# Editing a nanobody against a fructose-specific permease

The target was a fructose-specific permease from Bacillales, possibly a single domain of it.

Target sequence: MELSDILDENIIFPKANYTSKEEVLNGLADLLKKEGYIRDTQEFLQAVYNRENEGVTGIGNLLAIPHGKSESVESPGVAITTLNSKVDWESLDDEGAQIVFLIAIGTENSKDHLTLLSQIARKLGNDEVNTKLLSAQNKKEIVQILTS

Starting nanobody, numbered sequentially rather than by an antibody scheme: QVQLVESGGGLVQAGGSLRLSCAVSGRTDNIYLFGWFRQAPGKEREFVAGITRSGDRTYVADSAKGRFTISRDNAKNSVYLQMDSLKPEDTALYYCAASEIGFWVLVLDDFFYDYWGQGTQVTVSS

In silico complex, binder last:
Amino acid sequence: MELSDILDENIIFPKANYTSKEEVLNGLADLLKKEGYIRDTQEFLQAVYNRENEGVTGIGNLLAIPHGKSESVESPGVAITTLNSKVDWESLDDEGAQIVFLIAIGTENSKDHLTLLSQIARKLGNDEVNTKLLSAQNKKEIVQILTS
Amino acid sequence: QVQLVESGGGLVQAGGSLRLSCAVSGRTDNIYLFGWFRQAPGKEREFVAGITRSGDRTYVADSAKGRFTISRDNAKNSVYLQMDSLKPEDTALYYCAASEIGFWVLVLDDFFYDYWGQGTQVTVSS
């Protein structure tokens, strides 16, 4: 299974005008629902907010990796948005978020899918990758940055 | 490969103490986080405590805060969980885990841990 097999342009929304954490999470969860990754948006979002209440998901440099483990997840996936302006988000450096990776995690995920999602998370520790993501103009550029 | 072997579990009365040990072996130069998780019968596996490889950051779940302490001994290549004021609700199989992912914010999340031990049983009688 290749990294390109789990990235789906249909759940990638660059240069979004969301203005709050709630708008981002609702928007990305709606993409996941529309494309069949989750069965129930509110059940999935409850899992995401439960995790947000346990600790921050902003890792610094305007990047956040909110995630939820839920029975509502039909297929593991990552919905991605980049924002035209930063939004408030609990983070290690208190700078908020402008790149958001919403990760859907099922209760019966295959090992291969978990490994590929972990590979995406490792790429996000690279400042050059984050800089390129902020500059990306469309979903195809985002996929290229993450798969190169 | 990294191998993790837990020890120190057993039967203890409520209010008592146990110290769990996790012997870490193999190639550990890529490990960033160590964590303790637990799973009671019929329940989801849950986070208990986590520590960075260097030991400079620790985090303990709210259910165990003030009662449990995680620590690391680099010389012995071991991770410890000191459990004080034990309650029957602490009865579970306790797992040591290690992660190569270098994001502290993920310390809570069992999905991101790469290596797991077989677990050690802790039983707290009332």
């Amino acid at each position: 299974m290749e990294l390109s097999d789990i990235l789906d342009e249909n759940i990638i929304f660059p240069k979004a005008n969301y203005t709050s954490k709630e708008e981002v999470l609702n928007g990305l969860a709606d993409l996941l629902k529309k494309e069949g990754y989750i069965r129930d948006t509110q059940e999935f979002l409850q899992a995401v907010y439960n995790r947000e209440n346990e600790g921050v998901t902003g890792i610094g440099n305007l990047l956040a990796i909110p995630h939820g483990k839920s029975e509502s997840v039909e297929s593991p996936g990552v919905a991605i948005t980049t924002l035209n302006s930063k939004v408030d988000w609990e983070s290690l450096d208190d700078e908020g978020a402008q790149i958001v990776f919403l990760i859907a995690i099922g209760t019966e995920n295959s090992k291969d899918h978990l490994t590929l999602l972990s590979q995406i998370a490792r790429k996000l520790g690279n400042d050059e990758v984050n800089t390129k993501l902020l500059s990306a103009q469309n979903k195809k550029e985002i996929v290229q940055i993450l798969t190169s | 490969q990294v191998q993790l072997v837990e020890s120190g579990g057993g039967l203890v009365q409520a209010g008592g103490s146990l110290r769990l040990s996790c012997a870490v072996s193999g190639r550990t130069d890529n490990i960033y986080l160590f964590g303790w998780f637990r799973q009671a019968p019929g329940k989801e596996r849950e986070f208990v405590a986590g520590i960075t490889r260097s030991g400079d950051r620790t985090y303990v779940a709210d259910s165990a805060k003030g009662r449990f302490t995680i620590s690391r001994d680099n010389a012995k290549n071991s991770v410890y969980l000191q459990m004080d004021s034990l309650k029957p609700e602490d009865t579970a199989l306790y797992y040591c885990a290690a992660s190569e992912i270098g994001f502290w914010v993920l310390v809570l999340d069992d999905f991101f841990y790469d290596y797991w031990g077989q677990g050690t049983q802790v039983t707290v009688s009332s």

The structures and outcomes here are all predictions, with no binding measurements behind them.

Design 1. V105→L + F111→Y, both in the binder's CDR3 loop, ranked far worse than the starting nanobody, which remained the incumbent. V105 had rested against target I59 and L92, and F111 against target I105, L114 and L117. A longer side chain and an added hydroxyl may have suited these nonpolar patches poorly, but the variant could not be placed reliably, so its contacts were unknown.

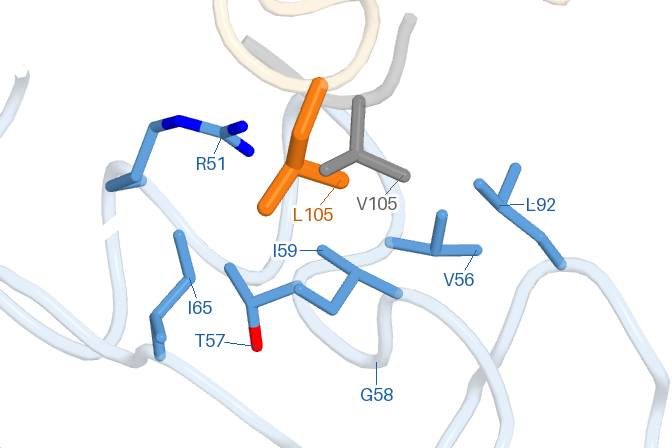
V105→L near target R51, I59 and L92, with the old side chain gray, the new one orange and target residues blue. Dashes in these pictures mark polar contacts in a single prediction; the text goes by what most predictions agree on, which may be fewer bonds.

Design 2. The predicted effect of F103→M + F111→E in CDR3 was strongly negative. The F103 ring had lain against target I59, A121, L124 and G125. No dependable binding mode emerged with both rings gone. Methionine kept some nonpolar bulk, whereas glutamate would have brought a charge to the leucines and isoleucine around binder F111, a plausible cost.

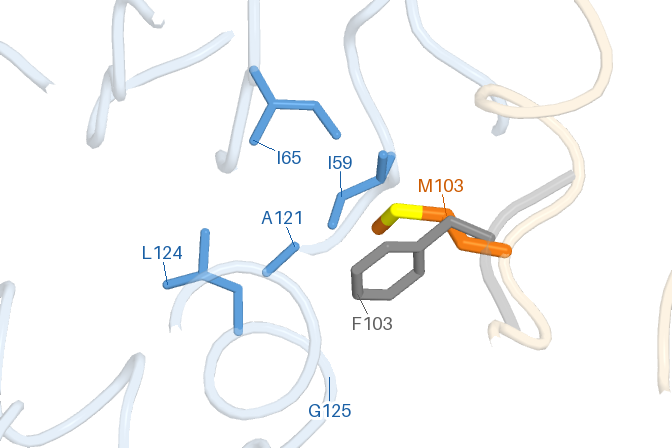
F103→M superimposed on the earlier pose, near target I59, A121 and L124.

Design 3. With L106→Y + L108→V in CDR3, the nanobody ranked far worse. L106 had touched target I65, and L108 had leaned on target R51 and E54. Tyrosine may have crowded the first site, or valine fallen short of the second; the modelled complex was too uncertain to tell.

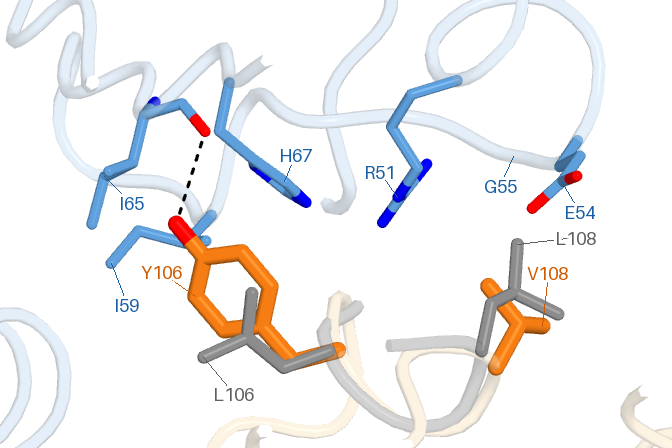
L106→Y + L108→V beside target R51, E54 and I65.

Design 4. L106→R + D110→Y in CDR3 had a large negative predicted effect. Arginine put a charge where leucine had met the nonpolar target I65, while tyrosine removed the carboxylate that had formed a salt bridge with target K69. Either could explain why the binder found no convincing orientation.

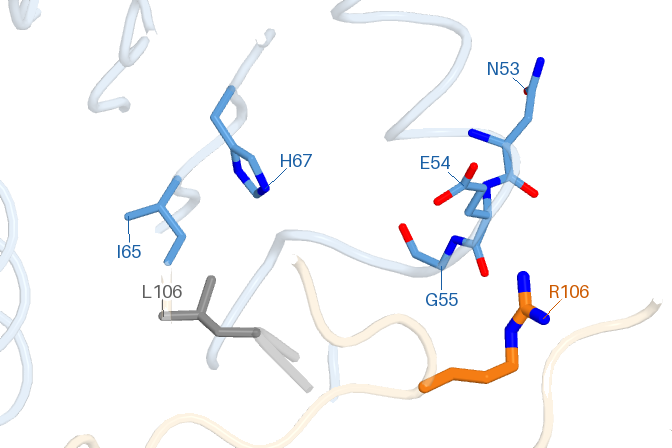
L106→R overlaid on the earlier pose, near target E54, I65 and H67.

Design 5. The CDR3 pair D109→Q + F112→L ranked much worse. D109 had made a salt bridge to target R51 and a hydrogen bond to target H67, and F112 had packed against that same histidine. Neutral glutamine could not keep the salt bridge, and leucine lacked the flat ring. Disturbing this cluster probably mattered, although no reliable structure showed how.

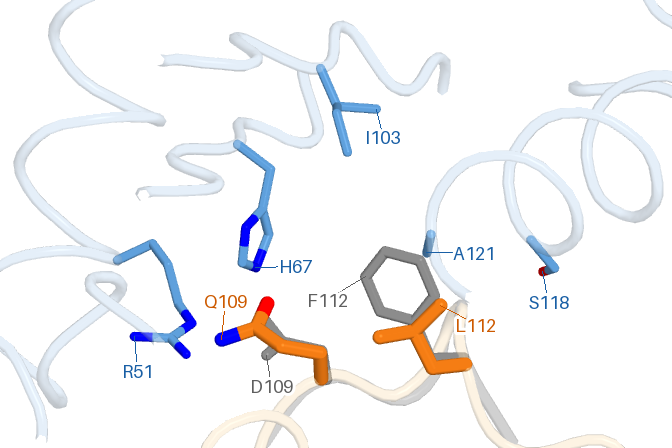
D109→Q + F112→L placed on the earlier pose, with target R51, H67 and I103.

Design 6. For D110→W + F111→I, the predicted effect was strongly negative, and the binder's placement was unresolved. Tryptophan gave up the charge pairing with target K69. Isoleucine kept binder position 111 hydrophobic but changed its shape against target I105, L114 and L117. The two contributions could not be separated.

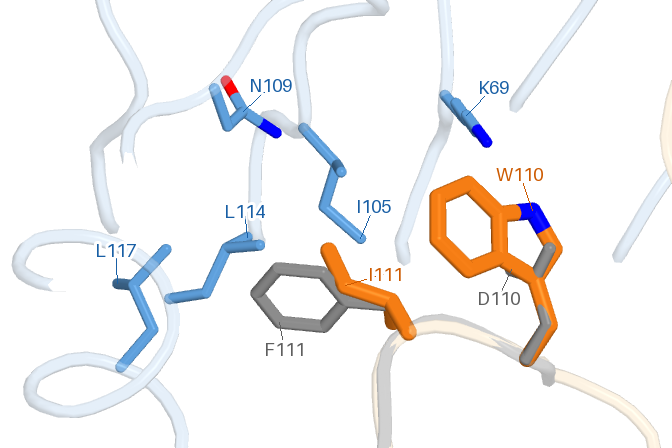
D110→W + F111→I superimposed on the earlier pose, near target K69, I105 and L114.

Design 7. V105→I + F111→S ranked far worse and yielded no trustworthy complex. Isoleucine added only one carbon beside target I59 and L92, whereas serine replaced a whole ring with a small polar group. Lost packing at binder position 111 seemed the likelier cause, though a tight fit around V105 remained possible.

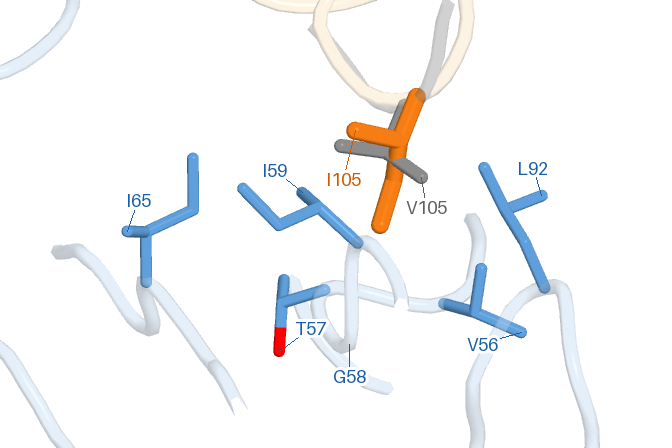
V105→I overlaid on the earlier pose, among target V56, I59, I65 and L92.

Design 8. Combining R57→H in CDR2 with F103→Y in CDR3 gave a large negative predicted effect. R57 had made no lasting contact with the target, which pointed toward the new hydroxyl, in a site lined by target I59, A121 and L124. Without a credible pose or a separate test of either edit, this remained an inference.

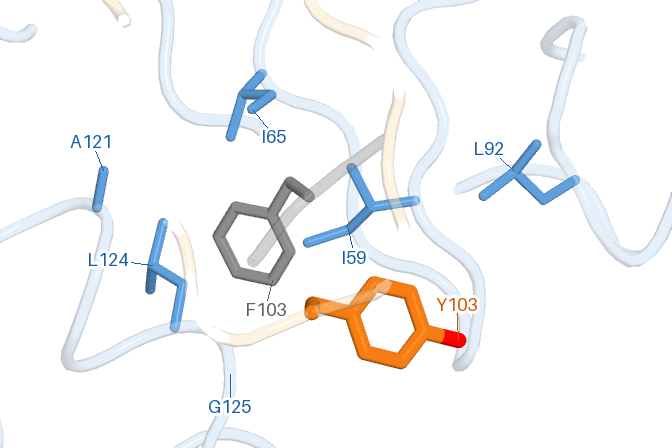
F103→Y placed on the earlier pose, near target I59, A121 and L124.

Design 9. D110→Y + F112→Y ranked much worse, and its new contacts could not be established. The edits removed the salt bridge to target K69 and added a hydroxyl to the ring beside target H67. As in designs 4 and 6, losing D110 accompanied a steep decline, but a second edit again clouded its role.

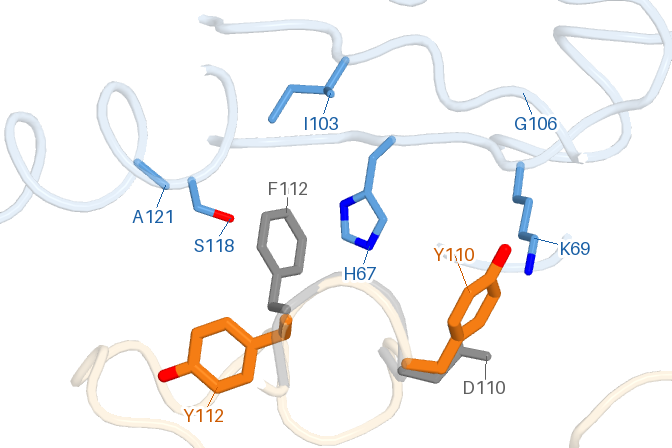
D110→Y + F112→Y superimposed on the earlier pose, with target H67, K69 and I103.

Design 10. The predicted effect of R57→N + Y59→W, both in CDR2, was negative, leaving the starting nanobody as the incumbent. Neither residue at binder position 57 engaged the target steadily. Y59 had hydrogen-bonded to the backbone of target E54, whereas tryptophan held no stable contact, which may explain the decline. In CDR3, W104 took over from V105 against target L92, and V105 gained contact with target T57.

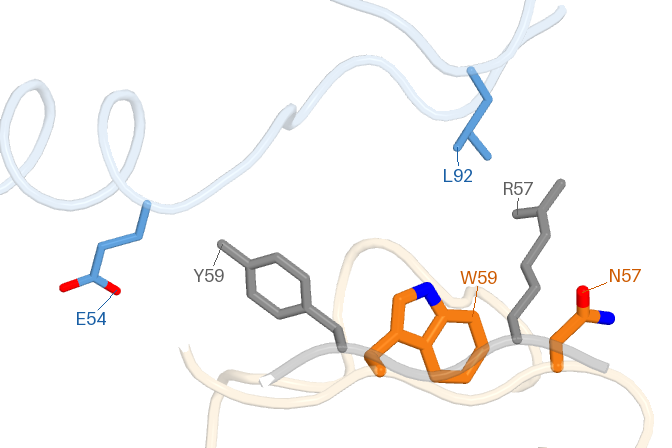
R57→N + Y59→W with target E54 and L92.

Design 11. E100→L + L108→I in CDR3 ranked better, and both edits were carried forward in the new incumbent. I108 preserved the packing against target R51 and E54. L100 lost the backbone hydrogen bond that E100 had made to target R122 and only grazed that residue and target S118. Elsewhere, binder F103 traded target G125 for I65, binder F111 traded target L117 for K69, and binder F112 reached target I105. The edited residues' own contacts did not explain the gain; the resettling of these rings may have contributed.

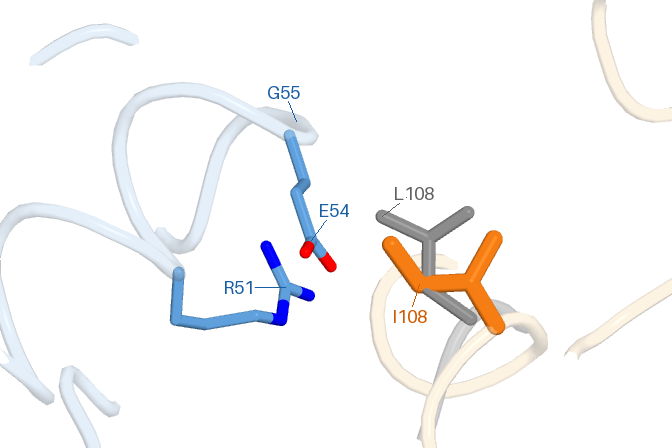
L108→I beside target R51, E54 and G55.

Design 12. N30→K + D109→N, in CDR1 and CDR3 respectively, ranked far worse than the new incumbent and had no well-defined binding mode. N30 had lacked a steady partner, while D109 had engaged target R51 and H67. Asparagine kept roughly the shape of aspartate without its charge. Together with design 5, this suggested that the salt bridge mattered, although the added lysine could not be excluded as a cause.

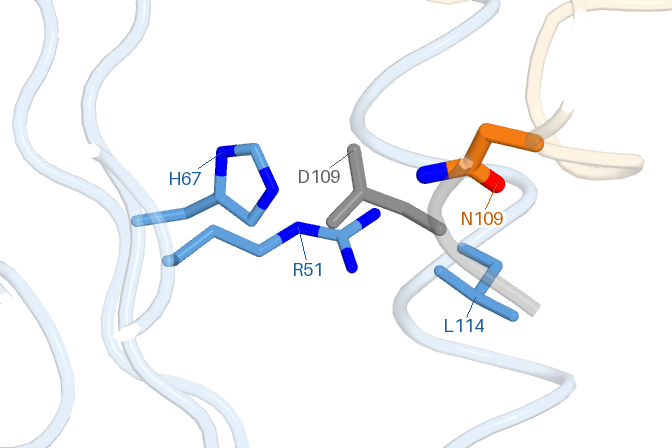
D109→N near target R51, H67 and L114.

Design 13. G102→P + D114→G in CDR3 had a strongly positive predicted effect, and both edits joined the incumbent. Where glycine had made no consistent contact, P102 packed against A121 and R122 on a target helix; its ring may also have stiffened the loop. Binder position 114 stayed peripheral, brushing target K111 before the edit and both K111 and L114 afterward. The backbone of binder L100 recovered the hydrogen bond to target R122, and binder F112 gained target I103, although binder D109 came near the like-charged target E54. Proline offered the more visible explanation, but neither edit was tested alone.

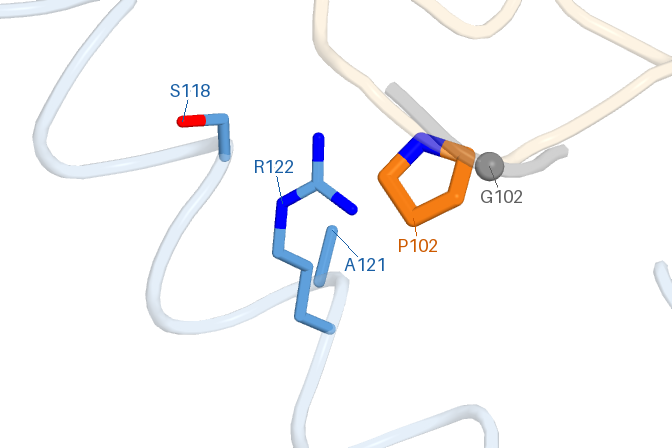
G102→P beside target S118, A121 and R122.

Design 14. V105→E + V107→L in CDR3 ranked far worse. In the incumbent, V105 had nestled among target V56, T57, I59, I65 and L92, with its backbone hydrogen-bonded to target R51. The variant adopted a different pose, in which E105 formed a salt bridge with target R51, hydrogen-bonded to target H67 and touched target L114 and L117. Binder position 107 had no steady contact in either pose. The largely nonpolar valine site probably disfavored a charge, and the new polar contacts did not appear to compensate.

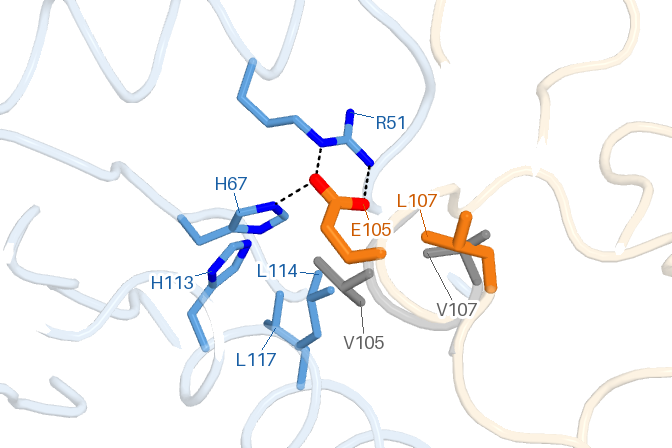
V105→E + V107→L near target R51, H67, L114 and L117, with the old binder overlaid on the new pose.

Design 15. For W104→K + V105→E in CDR3, the predicted effect was strongly negative. W104 had only skimmed target L92, while V105 had occupied the patch around target I59, I65 and L92. No reliable arrangement was found with both positions charged, consistent with glutamate again being a poor match for that patch.

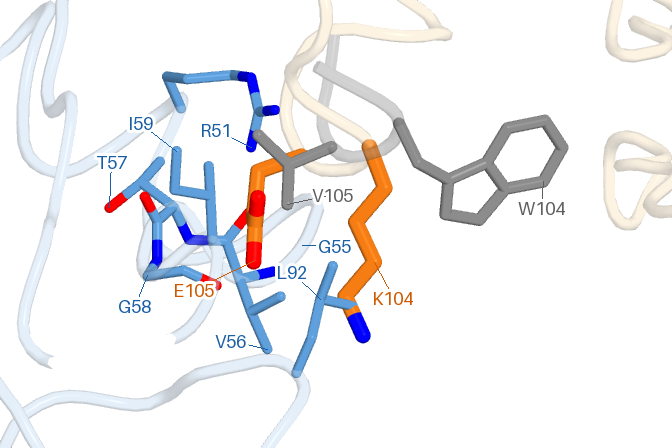
W104→K + V105→E placed on the earlier pose, near target R51, V56, I59 and L92.

The best overall was design 13, carrying E100→L + G102→P + L108→I + D114→G. It ranked far better than the start, and its interface was predicted with moderate confidence.

Final sequence: QVQLVESGGGLVQAGGSLRLSCAVSGRTDNIYLFGWFRQAPGKEREFVAGITRSGDRTYVADSAKGRFTISRDNAKNSVYLQMDSLKPEDTALYYCAASLIPFWVLVIDDFFYGYWGQGTQVTVSS

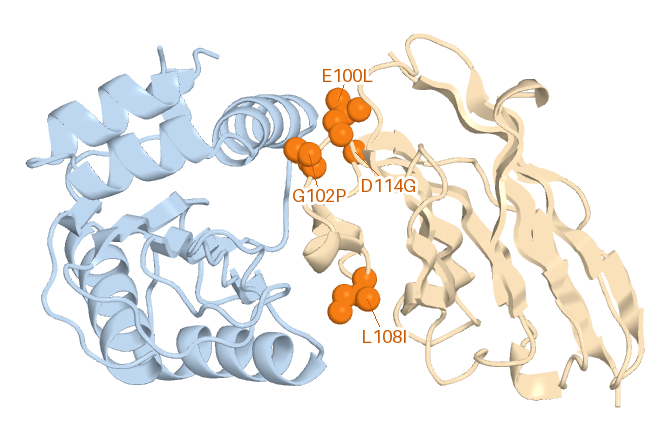
The whole final complex, with the target pale blue, the binder pale orange and side chains that differ from the start as orange spheres.

Against this target, the predictions favored a largely hydrophobic CDR3. Binder F103, V105 and L106 covered the nonpolar surface around target I59 and I65, and I108 lay against target R51 and E54. Phenylalanines at binder positions 111 and 112 together covered target H67, K69, I103 and I105. Among these nonpolar contacts, binder D109 supplied a carboxylate for target R51 and H67. At the helix, the favored combination placed binder P102 against target A121 and R122, with backbone hydrogen bonds to that arginine from binder N30 and L100.

The predictions disfavored designs that put charge at binder positions 105, 106 or 111, neutralized D109, or replaced the interface phenylalanines, even with tyrosine. Designs replacing Y59 or D110 also ranked worse, although neither residue's original bond featured in the final interface. Because every edit came with a partner, these preferences remained inferences. On balance, they favored keeping the aromatic rings, the compact valine and the aspartate at 109 while adjusting the loop around them.